The binder, an antibody Fv, covered a surface of a type II toxin-antitoxin system RelE/ParE family toxin from the Parcubacteria group. That surface combined a largely hydrophobic helical face with a more charged patch around the N-terminal strand. All structures and binding effects here were computed, and none was measured.

Target sequence: MFEISFDSRALKDLQTIPRQSALLLSKVLAIMEGNPFAPELRVKKLEDPLVGYRVRKGDYRILFEVVGKKVFVYAIRHRKDAYR

Starting Fv: VH: EVQLQESGPSLVKPSQTLSLTCSVTGDPDEGFKFSWIRKFPGNKLEYMGYIDFDGDGGYHPSLKSRISITRDTSKNQYYLQLNSVTTEDTATYYCASLTSNVWGAGTTVTVSS VL: DIVLTQSPATLSVTPGDSVSLSCRASQSIFFLLHWYQQKSHESPRLLIKYVQVLESGIPSRFSGSGSGTDFTLSINSVETEDFGMYFCQQAVDEIRTFGGGTKLEIK

In silico complex, binder last:
Amino acid sequence: MFEISFDSRALKDLQTIPRQSALLLSKVLAIMEGNPFAPELRVKKLEDPLVGYRVRKGDYRILFEVVGKKVFVYAIRHRKDAYR
Amino acid sequence: EVQLQESGPSLVKPSQTLSLTCSVTGDPDEGFKFSWIRKFPGNKLEYMGYIDFDGDGGYHPSLKSRISITRDTSKNQYYLQLNSVTTEDTATYYCASLTSNVWGAGTTVTVSS
Amino acid sequence: DIVLTQSPATLSVTPGDSVSLSCRASQSIFFLLHWYQQKSHESPRLLIKYVQVLESGIPSRFSGSGSGTDFTLSINSVETEDFGMYFCQQAVDEIRTFGGGTKLEIK
């Protein structure tokens, strides 16, 4: 069981996410609580200068780090955004 | 399988300290986040505070001045101390881990003269 | 401070009816909302995570919807074991907040 927490930047990102995308992301978060690296998530390790991992679902991606049994979501970005 | 069991007094006088123990059986993993939660007469729930597997914790702002949540990992026990109780602290007290989706059975504490 | 307001306070129904329970947040909690059930003399039981994701073992007659500040728990064809209290809970802050609850009772 993994504990998911959100950085203030990621909470700010959530404010602009369309309802339909939020519903898809809710399912991703529930899977991540069981295993953030579950095969169905198709997690990809981010390359420098980015840190951690990403999960893509629909038009959005969840950027996160894992320390022990804690998943720290630090950004939720639209696919077209290069950096934020 | 992780199980939680509350123990402590059922009656406490006003101005005293309420002390409760939560005994944990089974092997909680590193995602275990322990909490004290209480249900008042009238069915309102209040999240009192937590302590995580690493020993980091936090308290409800309204309780911060008089609450202490601690643990003894060698005994697999967690504790609540609530100082200076009043009749408004009458409630059923649960130990729980919301992250592990496990709750104790609850213990009813009455604060009365 | 995030306040969750549940309505109605009491909902009286006959088994077989379909019902909707409302939870309104004082500020956006996005989709970070969970639903709990508590029957008489039992501990709370998690029903739904993140608005819509059913916990393992929860019957499919339960469903959730909403986002932002307005959320709904729906029970399609209420069964006798469904009577009890229902609470929403915000999962934005580490110090959680529960709604005031809705009592689902037999008519």
């Amino acid at each position: 069981m993994f504990e998911i927490s959100f950085d203030s930047r990621a909470l700010k990102d959530l404010q602009t996410i369309p309802r339909q995308s939020a519903l898809l992301l809710s399912k991703v978060l529930a899977i991540m609580e069981g295993n953030p690296f579950a095969p169905e998530l198709r997690v990809k390790k981010l390359e420098d200068p980015l840190v951690g991992y990403r999960v893509r679902k629909g038009d959005y991606r969840i950027l996160f780090e894992v320390v022990g049994k804690k998943v720290f979501v630090y950004a939720i970005r639209h696919r077209k955004d290069a950096y934020r | 399988e992780v199980q939680l069991q509350e123990s402590g007094p059922s009656l406490v006088k006003p101005s005293q300290t309420l002390s409760l123990t939560c005994s944990v059986t089974g092997d909680p993993d590193e995602g275990f986040k322990f909490s004290w939660i209480r249900k008042f007469p009238g069915n309102k729930l209040e999240y009192m505070g937590y302590i995580d597997f690493d020993g980091d914790g936090g308290y409800h702002p309204s309780l911060k001045s008089r609450i202490s949540i601690t643990r003894d990992t060698s005994k697999n026990q967690y504790y609540l101390q609530l100082n200076s109780v009043t009749t408004e602290d009458t409630a059923t007290y649960y130990c729980a881990s919301l992250t592990s989706n496990v709750w104790g059975a609850g213990t009813t504490v009455t604060v009365s003269s | 401070d995030i306040v969750l307001t549940q309505s109605p306070a009491t909902l009286s129904v006959t088994p077989g009816d379909s019902v909707s329970l409302s939870c309104r947040a004082s500020q956006s909690i996005f989709f970070l909302l969970h639903w709990y059930q508590q029957k008489s003399h039992e501990s709370p039981r998690l029903l739904i995570k993140y608005v819509q994701v059913l916990e393992s073992g929860i019957p499919s007659r339960f469903s959730g919807s909403g986002s932002g500040t307005d959320f709904t728990l729906s029970i399609n064809s209420v069964e006798t074991e469904d009577f009890g209290m229902y609470f929403c809970q915000q999962a934005v802050d580490e110090i959680r907040t529960f709604g005031g609850g809705t009592k689902l009772e037999i008519k």

Numbering runs sequentially along each chain rather than following an antibody scheme. Binder residues are marked heavy-chain or light-chain, and unmarked residues are the target's. At the start, the light chain lay across the helices from L11 to E33, while the heavy chain met M1, E3, K69 and K70. Each round was compared with the incumbent, the best design up to that point.

## Round 1: heavy-chain 99, light-chain 30

Heavy-chain T99I/light-chain F30G produced no appreciable change in predicted binding. In CDR-H3, isoleucine kept threonine's contact with E3 and added M1. In CDR-L1, phenylalanine had rested on L11, L14 and Q15, whereas glycine only grazed L14, which light-chain L32 now reached. Either the ring contributed little or the new contacts offset its loss. The starting design remained the incumbent.

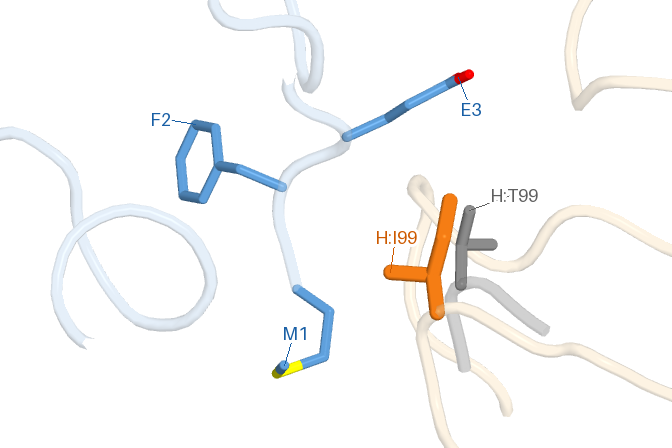
Heavy-chain T99I beside M1, F2 and E3, with the old side chain gray, the new one orange and target residues blue. Throughout, dashed lines are the polar contacts of just the one model drawn; the text counts only contacts that most of the models share.

## Round 2: heavy-chain 99

With heavy-chain T99A introduced, the Fv was predicted to bind about as tightly as before. Alanine still touched E3, while heavy-chain S100 picked up M1 and light-chain R96 formed a salt bridge to E3. Threonine's hydroxyl therefore seemed dispensable in this setting. The mutation was not kept.

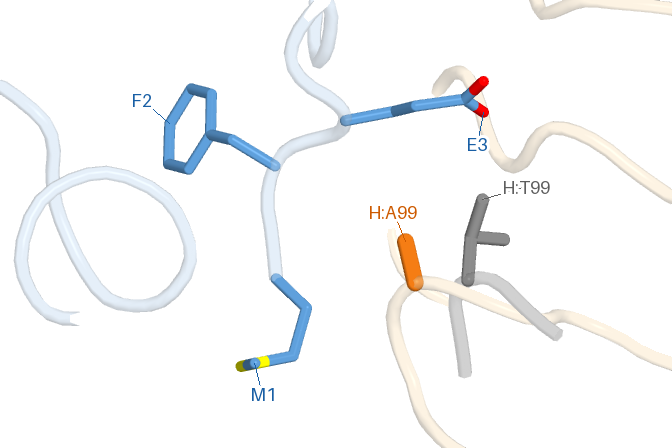
Heavy-chain T99A with the target's M1, F2 and E3.

## Round 3: light-chain 30 and 53

The modelled affinity of light-chain F30Y/V53I came out level with the incumbent's. Tyrosine covered L11, L14 and Q15 as phenylalanine had, and isoleucine in CDR-L2 took over valine's contacts with S26, K27 and A30. The extra hydroxyl and carbon found no new partners, and neither mutation was retained. As in both earlier rounds, heavy-chain E30 lost contact with K69 at no evident net cost.

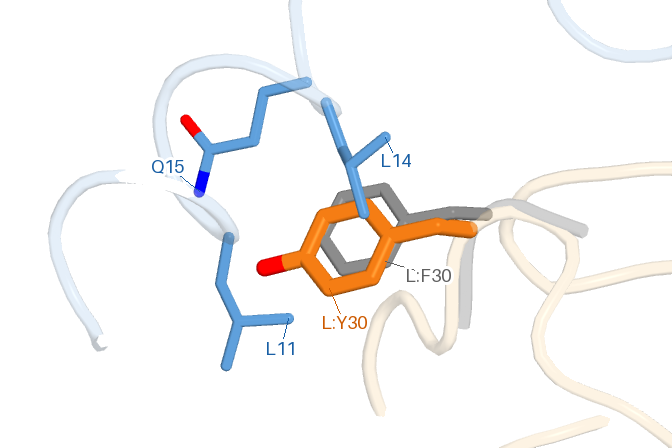
Light-chain F30Y with the target's L11, L14 and Q15.

## Round 4: heavy-chain 30, light-chain 31

Heavy-chain E30L/light-chain F31R was a large loss for predicted binding and was discarded. The variant could not be placed reliably on the target, so its contacts were unknown. The glutamate had lain against K69, and the phenylalanine had sat among L14, A22, L25, S26 and L29. Forcing a charged arginine into that greasy patch was the likelier problem, although the two mutations were not separated.

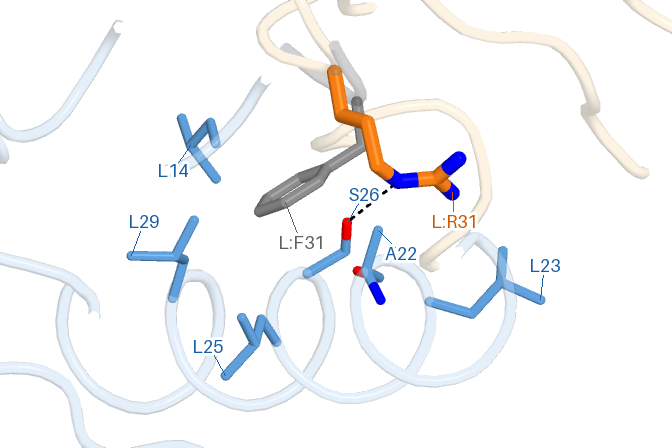
Light-chain F31R with the target's L14, A22, L23, L25, S26 and L29.

## Round 5: heavy-chain 54, light-chain 31

For heavy-chain D54N/light-chain F31S, predicted affinity declined. Neutral asparagine in CDR-H2 gave up aspartate's salt bridge to K70 and only brushed it. Serine made faint contact with A22, L23 and S26, leaving the leucines that phenylalanine had covered. Either the lost charge pair or the lost hydrophobic burial could have been responsible, and the incumbent stood.

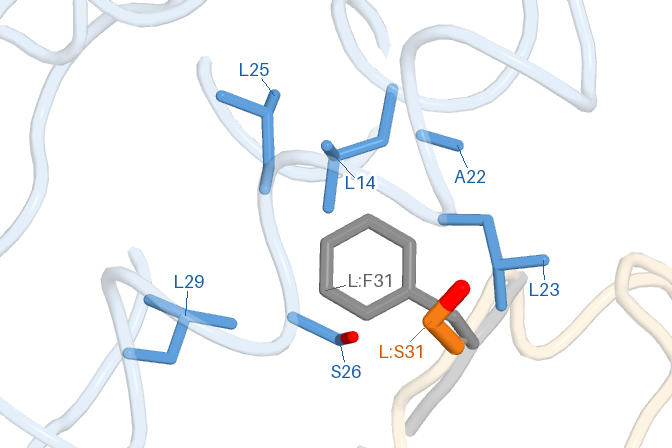
Light-chain F31S with the target's L14, A22, L23, L25, S26 and L29.

## Round 6: light-chain 49 and 50

Light-chain K49W/Y50R brought a steep decrease in computed binding, with no dependable model of the complex. The framework lysine had formed a salt bridge with E33. The CDR-L2 tyrosine had hydrogen-bonded to the same glutamate while lying across S26, L29 and A30. Arginine could in principle pair with E33, but apparently did not make up for removing both of its partners. The pair was dropped.

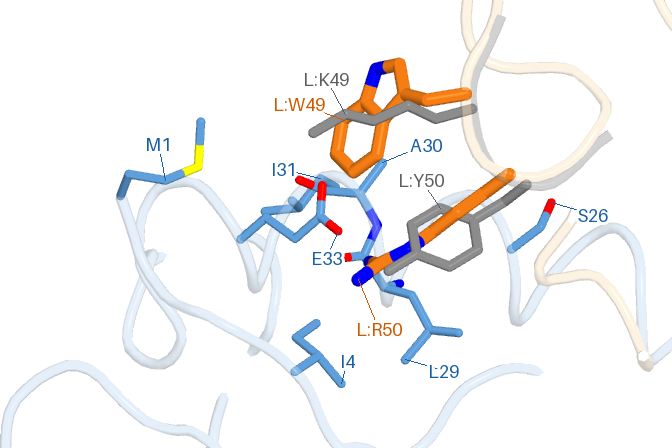
Light-chain K49W/Y50R laid onto the earlier design's pose, with target residues including S26, L29, A30 and E33.

## Round 7: light-chain 50

Once light-chain Y50L was introduced, the Fv became a far weaker binder in the prediction, again without a trustworthy pose. This single mutation showed that the tyrosine mattered in its own right. Leucine was hydrophobic but offered neither a flat ring for the helix surface nor a hydroxyl for E33, and either omission could have hurt. Tyrosine stayed.

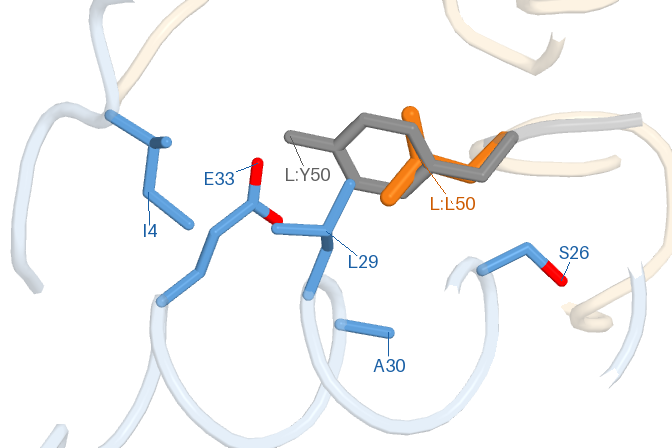
Light-chain Y50L laid onto the earlier design's pose, with the target's I4, S26, L29, A30 and E33.

## Round 8: light-chain 32

The predicted affinity of light-chain L32V fell behind the incumbent's. Valine still touched F6 from CDR-L1, and the only contact lost was a hydrogen bond from heavy-chain D29 to the M1 backbone. The shorter, beta-branched side chain may have filled the space beside F6 less well, though the contacts did not establish this. Leucine was retained.

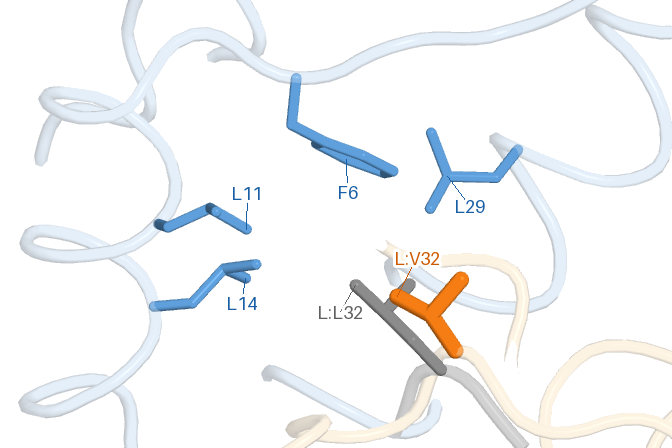
Light-chain L32V with the target's F6, L11, L14 and L29.

## Round 9: heavy-chain 30, light-chain 52

Heavy-chain E30S/light-chain Q52Y was a large gain for predicted binding and became the incumbent. In CDR-L2, glutamine had touched L23 and hydrogen-bonded to its backbone and to S26. Tyrosine traded those bonds for packing across A22, L23 and S26. The CDR-H1 serine made no lasting contact where glutamate had met K69.

Elsewhere, heavy-chain T99 reached M1 and light-chain L32 reached L14, while heavy-chain D29 lost its bond to M1. An aromatic ring covering nonpolar helix surface was a plausible source of the gain, but neither mutation was tested alone.

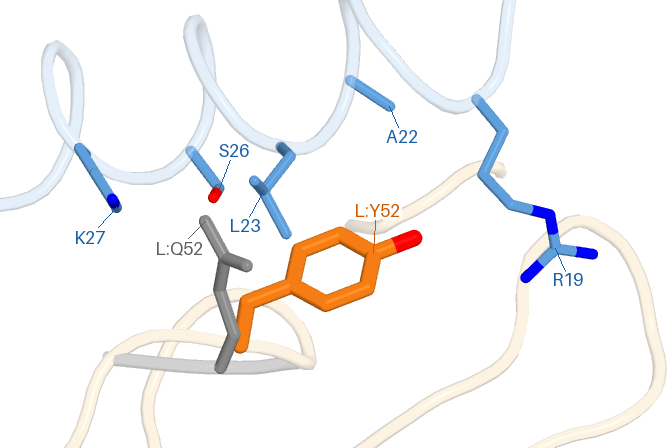
Light-chain Q52Y with the target's R19, A22, L23, S26 and K27.

## Round 10: light-chain 52

For light-chain Y52K, modelled affinity dropped sharply and no reliable pose emerged. The mutation removed the ring from A22, L23 and S26. Since neutral glutamine had supported a defined complex, lysine's charge may have added to the damage, with R19 and K27 nearby. The incumbent kept its tyrosine.

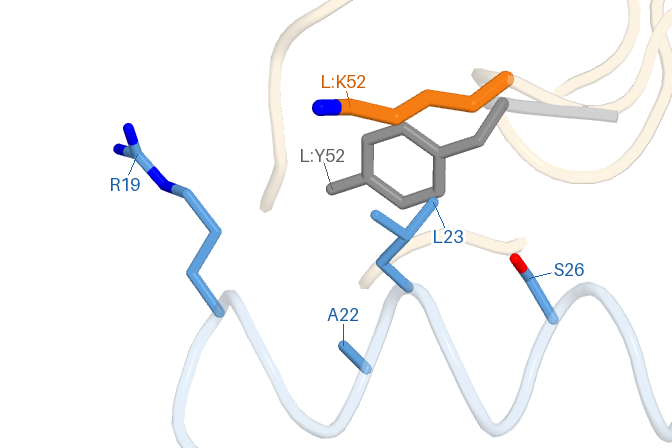
Light-chain Y52K with the target's R19, A22, L23 and S26.

## Round 11: heavy-chain 99, light-chain 96

Heavy-chain T99D/light-chain R96L caused a large decrease in predicted binding and left the pose unresolved. In the incumbent, the threonine touched M1 and F2 and hydrogen-bonded to E3, with which the CDR-L3 arginine formed a salt bridge. Adding a negative charge beside E3 while removing a positive one probably made that region repulsive. Neither mutation was carried forward.

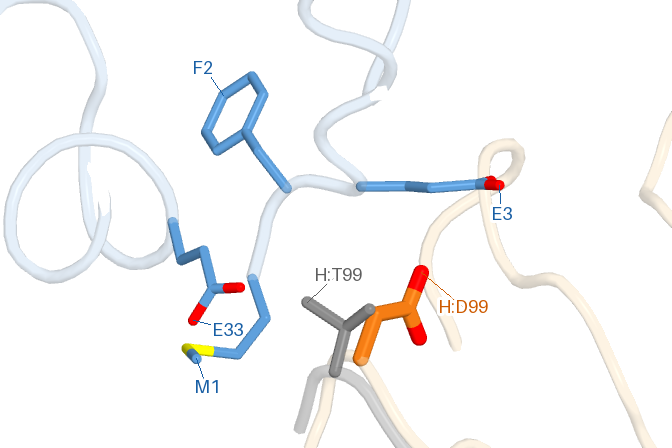
Heavy-chain T99D with the target's M1, F2, E3 and E33.

## Round 12: heavy-chain 100, light-chain 50

With heavy-chain S100G/light-chain Y50N in place, the Fv was expected to bind much more weakly. Glycine kept little of serine's contact with M1. Asparagine touched only S26, giving up tyrosine's packing on L29, A30 and E33 and its hydrogen bond, and light-chain L32 slipped off L14. Given round 7, losing the tyrosine was probably the main cost. The variant was set aside.

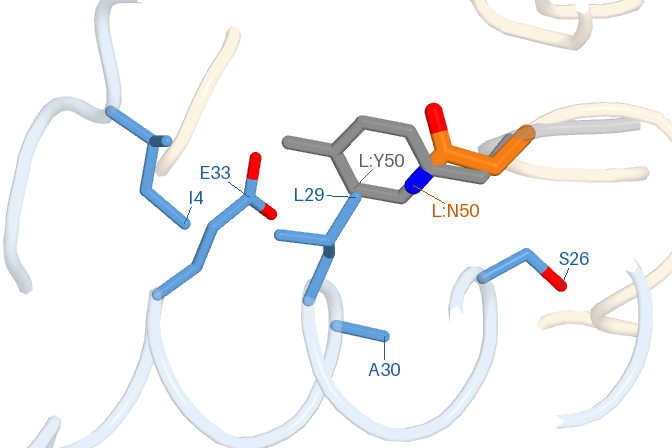
Light-chain Y50N with the target's I4, S26, L29, A30 and E33.

## Round 13: heavy-chain 99, light-chain 53

The computed affinity of heavy-chain T99K/light-chain V53N came out far behind the incumbent's. Lysine gained a salt bridge to E33 and touched F2 and E3, but lacked threonine's M1 contact and hydrogen bond to E3. Asparagine stayed against K27 and A30 and hydrogen-bonded to S26, where valine had simply packed.

Meanwhile, light-chain L32 left L14 and light-chain V92 left L11. The new polar bonds may not have repaid the cost of stripping water from these groups and loosening hydrophobic contacts. Both mutations were dropped.

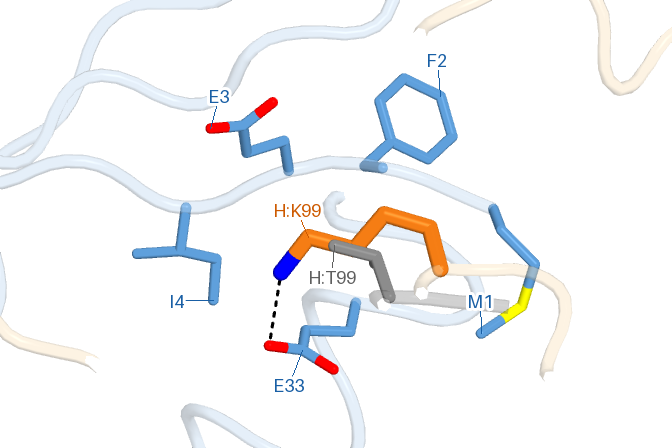
Heavy-chain T99K with the target's M1, F2, E3, I4 and E33.

## Round 14: light-chain 50 and 52

Light-chain Y50K/Y52F was a heavy loss for modelled binding, yielded no credible pose and was not kept. Phenylalanine preserved the ring that had covered A22, L23 and S26, whereas lysine removed the one over L29 and A30. Earlier results pointed to the lysine, despite its potential to pair with E33. The effect of phenylalanine alone remained unknown.

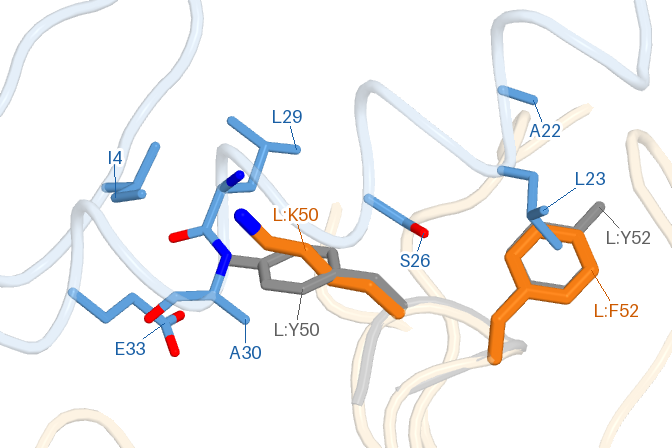
Light-chain Y50K/Y52F laid onto the earlier design's pose, with target residues including A22, L23, S26, L29, A30 and E33.

## Round 15: light-chain 30 and 92

For light-chain F30K/V92A, predicted affinity declined. Lysine kept L14 but left L11 and Q15, reaching instead to I17 and hydrogen-bonding to its backbone. In CDR-L3, alanine barely reached L11, which valine had contacted. Together the mutations left L11 largely uncovered, a plausible reason for the decline. The incumbent was unchanged.

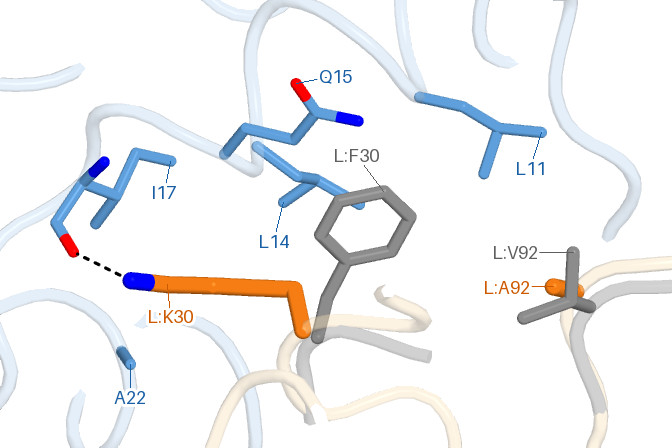
Light-chain F30K/V92A with the target's L11, L14, Q15, I17 and A22.

## Round 16: light-chain 93

Light-chain D93S produced an increase in predicted binding and became the incumbent. Neither residue made steady contact with the target from this CDR-L3 position, and the only new contact was between heavy-chain F32 and K69. The contacts did not explain the gain, although removing a negative charge might have altered the loop or its electrostatics.

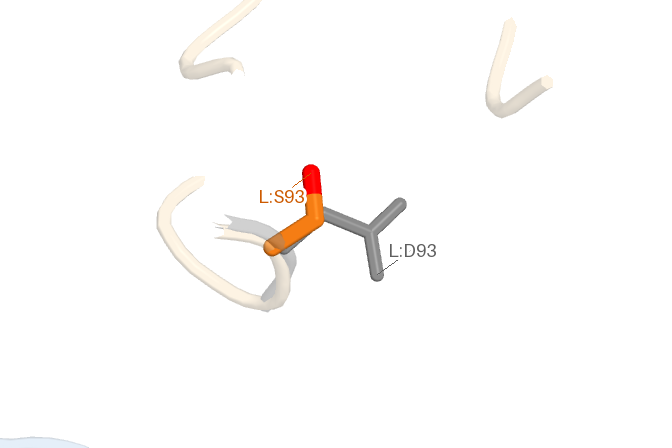
Light-chain D93S, with no target residue close enough to be drawn.

## Round 17: light-chain 30 and 92

Once light-chain F30G/V92F was introduced, the Fv became a tighter predicted binder, and both mutations were kept. Glycine only skimmed L14 and Q15, but the new phenylalanine packed on L11 and Q15, where valine had by now only grazed L11. The backbone of light-chain S28 also hydrogen-bonded to Q15. In effect, the ring covering this patch moved from CDR-L1 to CDR-L3. Glycine may have made room for it, though the pair was not separated.

Heavy-chain contacts shifted too. Its D54 regained the salt bridge to K70, and its T99 bonded to E3 again but left F2. Heavy-chain F32 left K69, and heavy-chain K33 lost its salt bridge to E3.

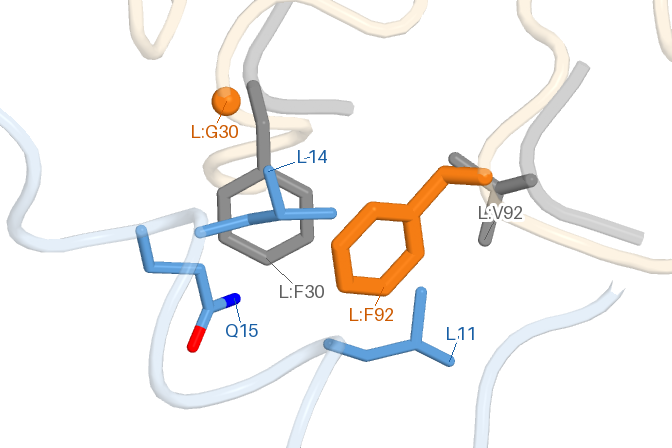
Light-chain F30G/V92F with the target's L11, L14 and Q15.

## What the target favored

The best design combined heavy-chain E30S with light-chain F30G/Q52Y/V92F/D93S. It had a confidently modelled interface and was predicted to bind far better than the starting Fv.

Final Fv: VH: EVQLQESGPSLVKPSQTLSLTCSVTGDPDSGFKFSWIRKFPGNKLEYMGYIDFDGDGGYHPSLKSRISITRDTSKNQYYLQLNSVTTEDTATYYCASLTSNVWGAGTTVTVSS VL: DIVLTQSPATLSVTPGDSVSLSCRASQSIGFLLHWYQQKSHESPRLLIKYVYVLESGIPSRFSGSGSGTDFTLSINSVETEDFGMYFCQQAFSEIRTFGGGTKLEIK

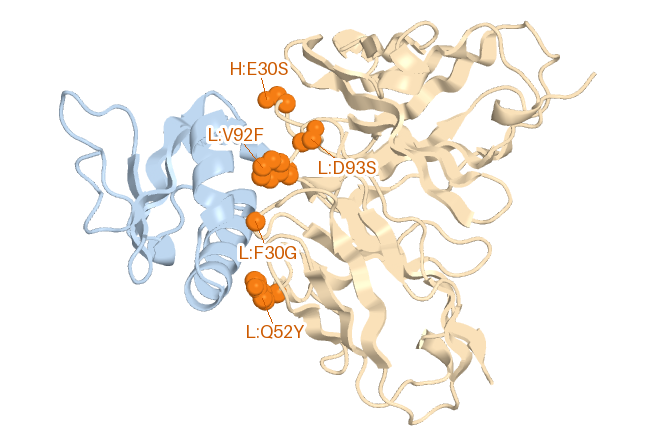
The whole final complex, with the target pale blue, the binder pale orange and side chains that differ from the start shown as orange spheres.

The predictions favored aromatic and hydrophobic cover along the helices. Light-chain Y50, spanning S26, L29 and A30 and bonding to E33, had the clearest support, as every variant replacing it fared far worse. Also favored were light-chain F31 among L14, L25 and L29, light-chain Y52 over A22 and L23, and a ring on L11 and Q15, finally supplied by light-chain F92. Light-chain L32 was preferred to valine beside F6, and light-chain 53 accommodated valine or isoleucine.

Around that core, the modelled interface kept complementary charges: heavy-chain D29 at K69, heavy-chain D52 and D54 at K70, and light-chain K49 at E33, although none was tested alone. Uncharged residues suited heavy-chain 99 beside E3, and serine was preferred to aspartate at light-chain 93. The predictions argued against replacing the rings at light-chain 31, 50 or 52 with charged or small polar residues, against charge at heavy-chain 99, and against trading hydrophobic packing for an extra polar bond.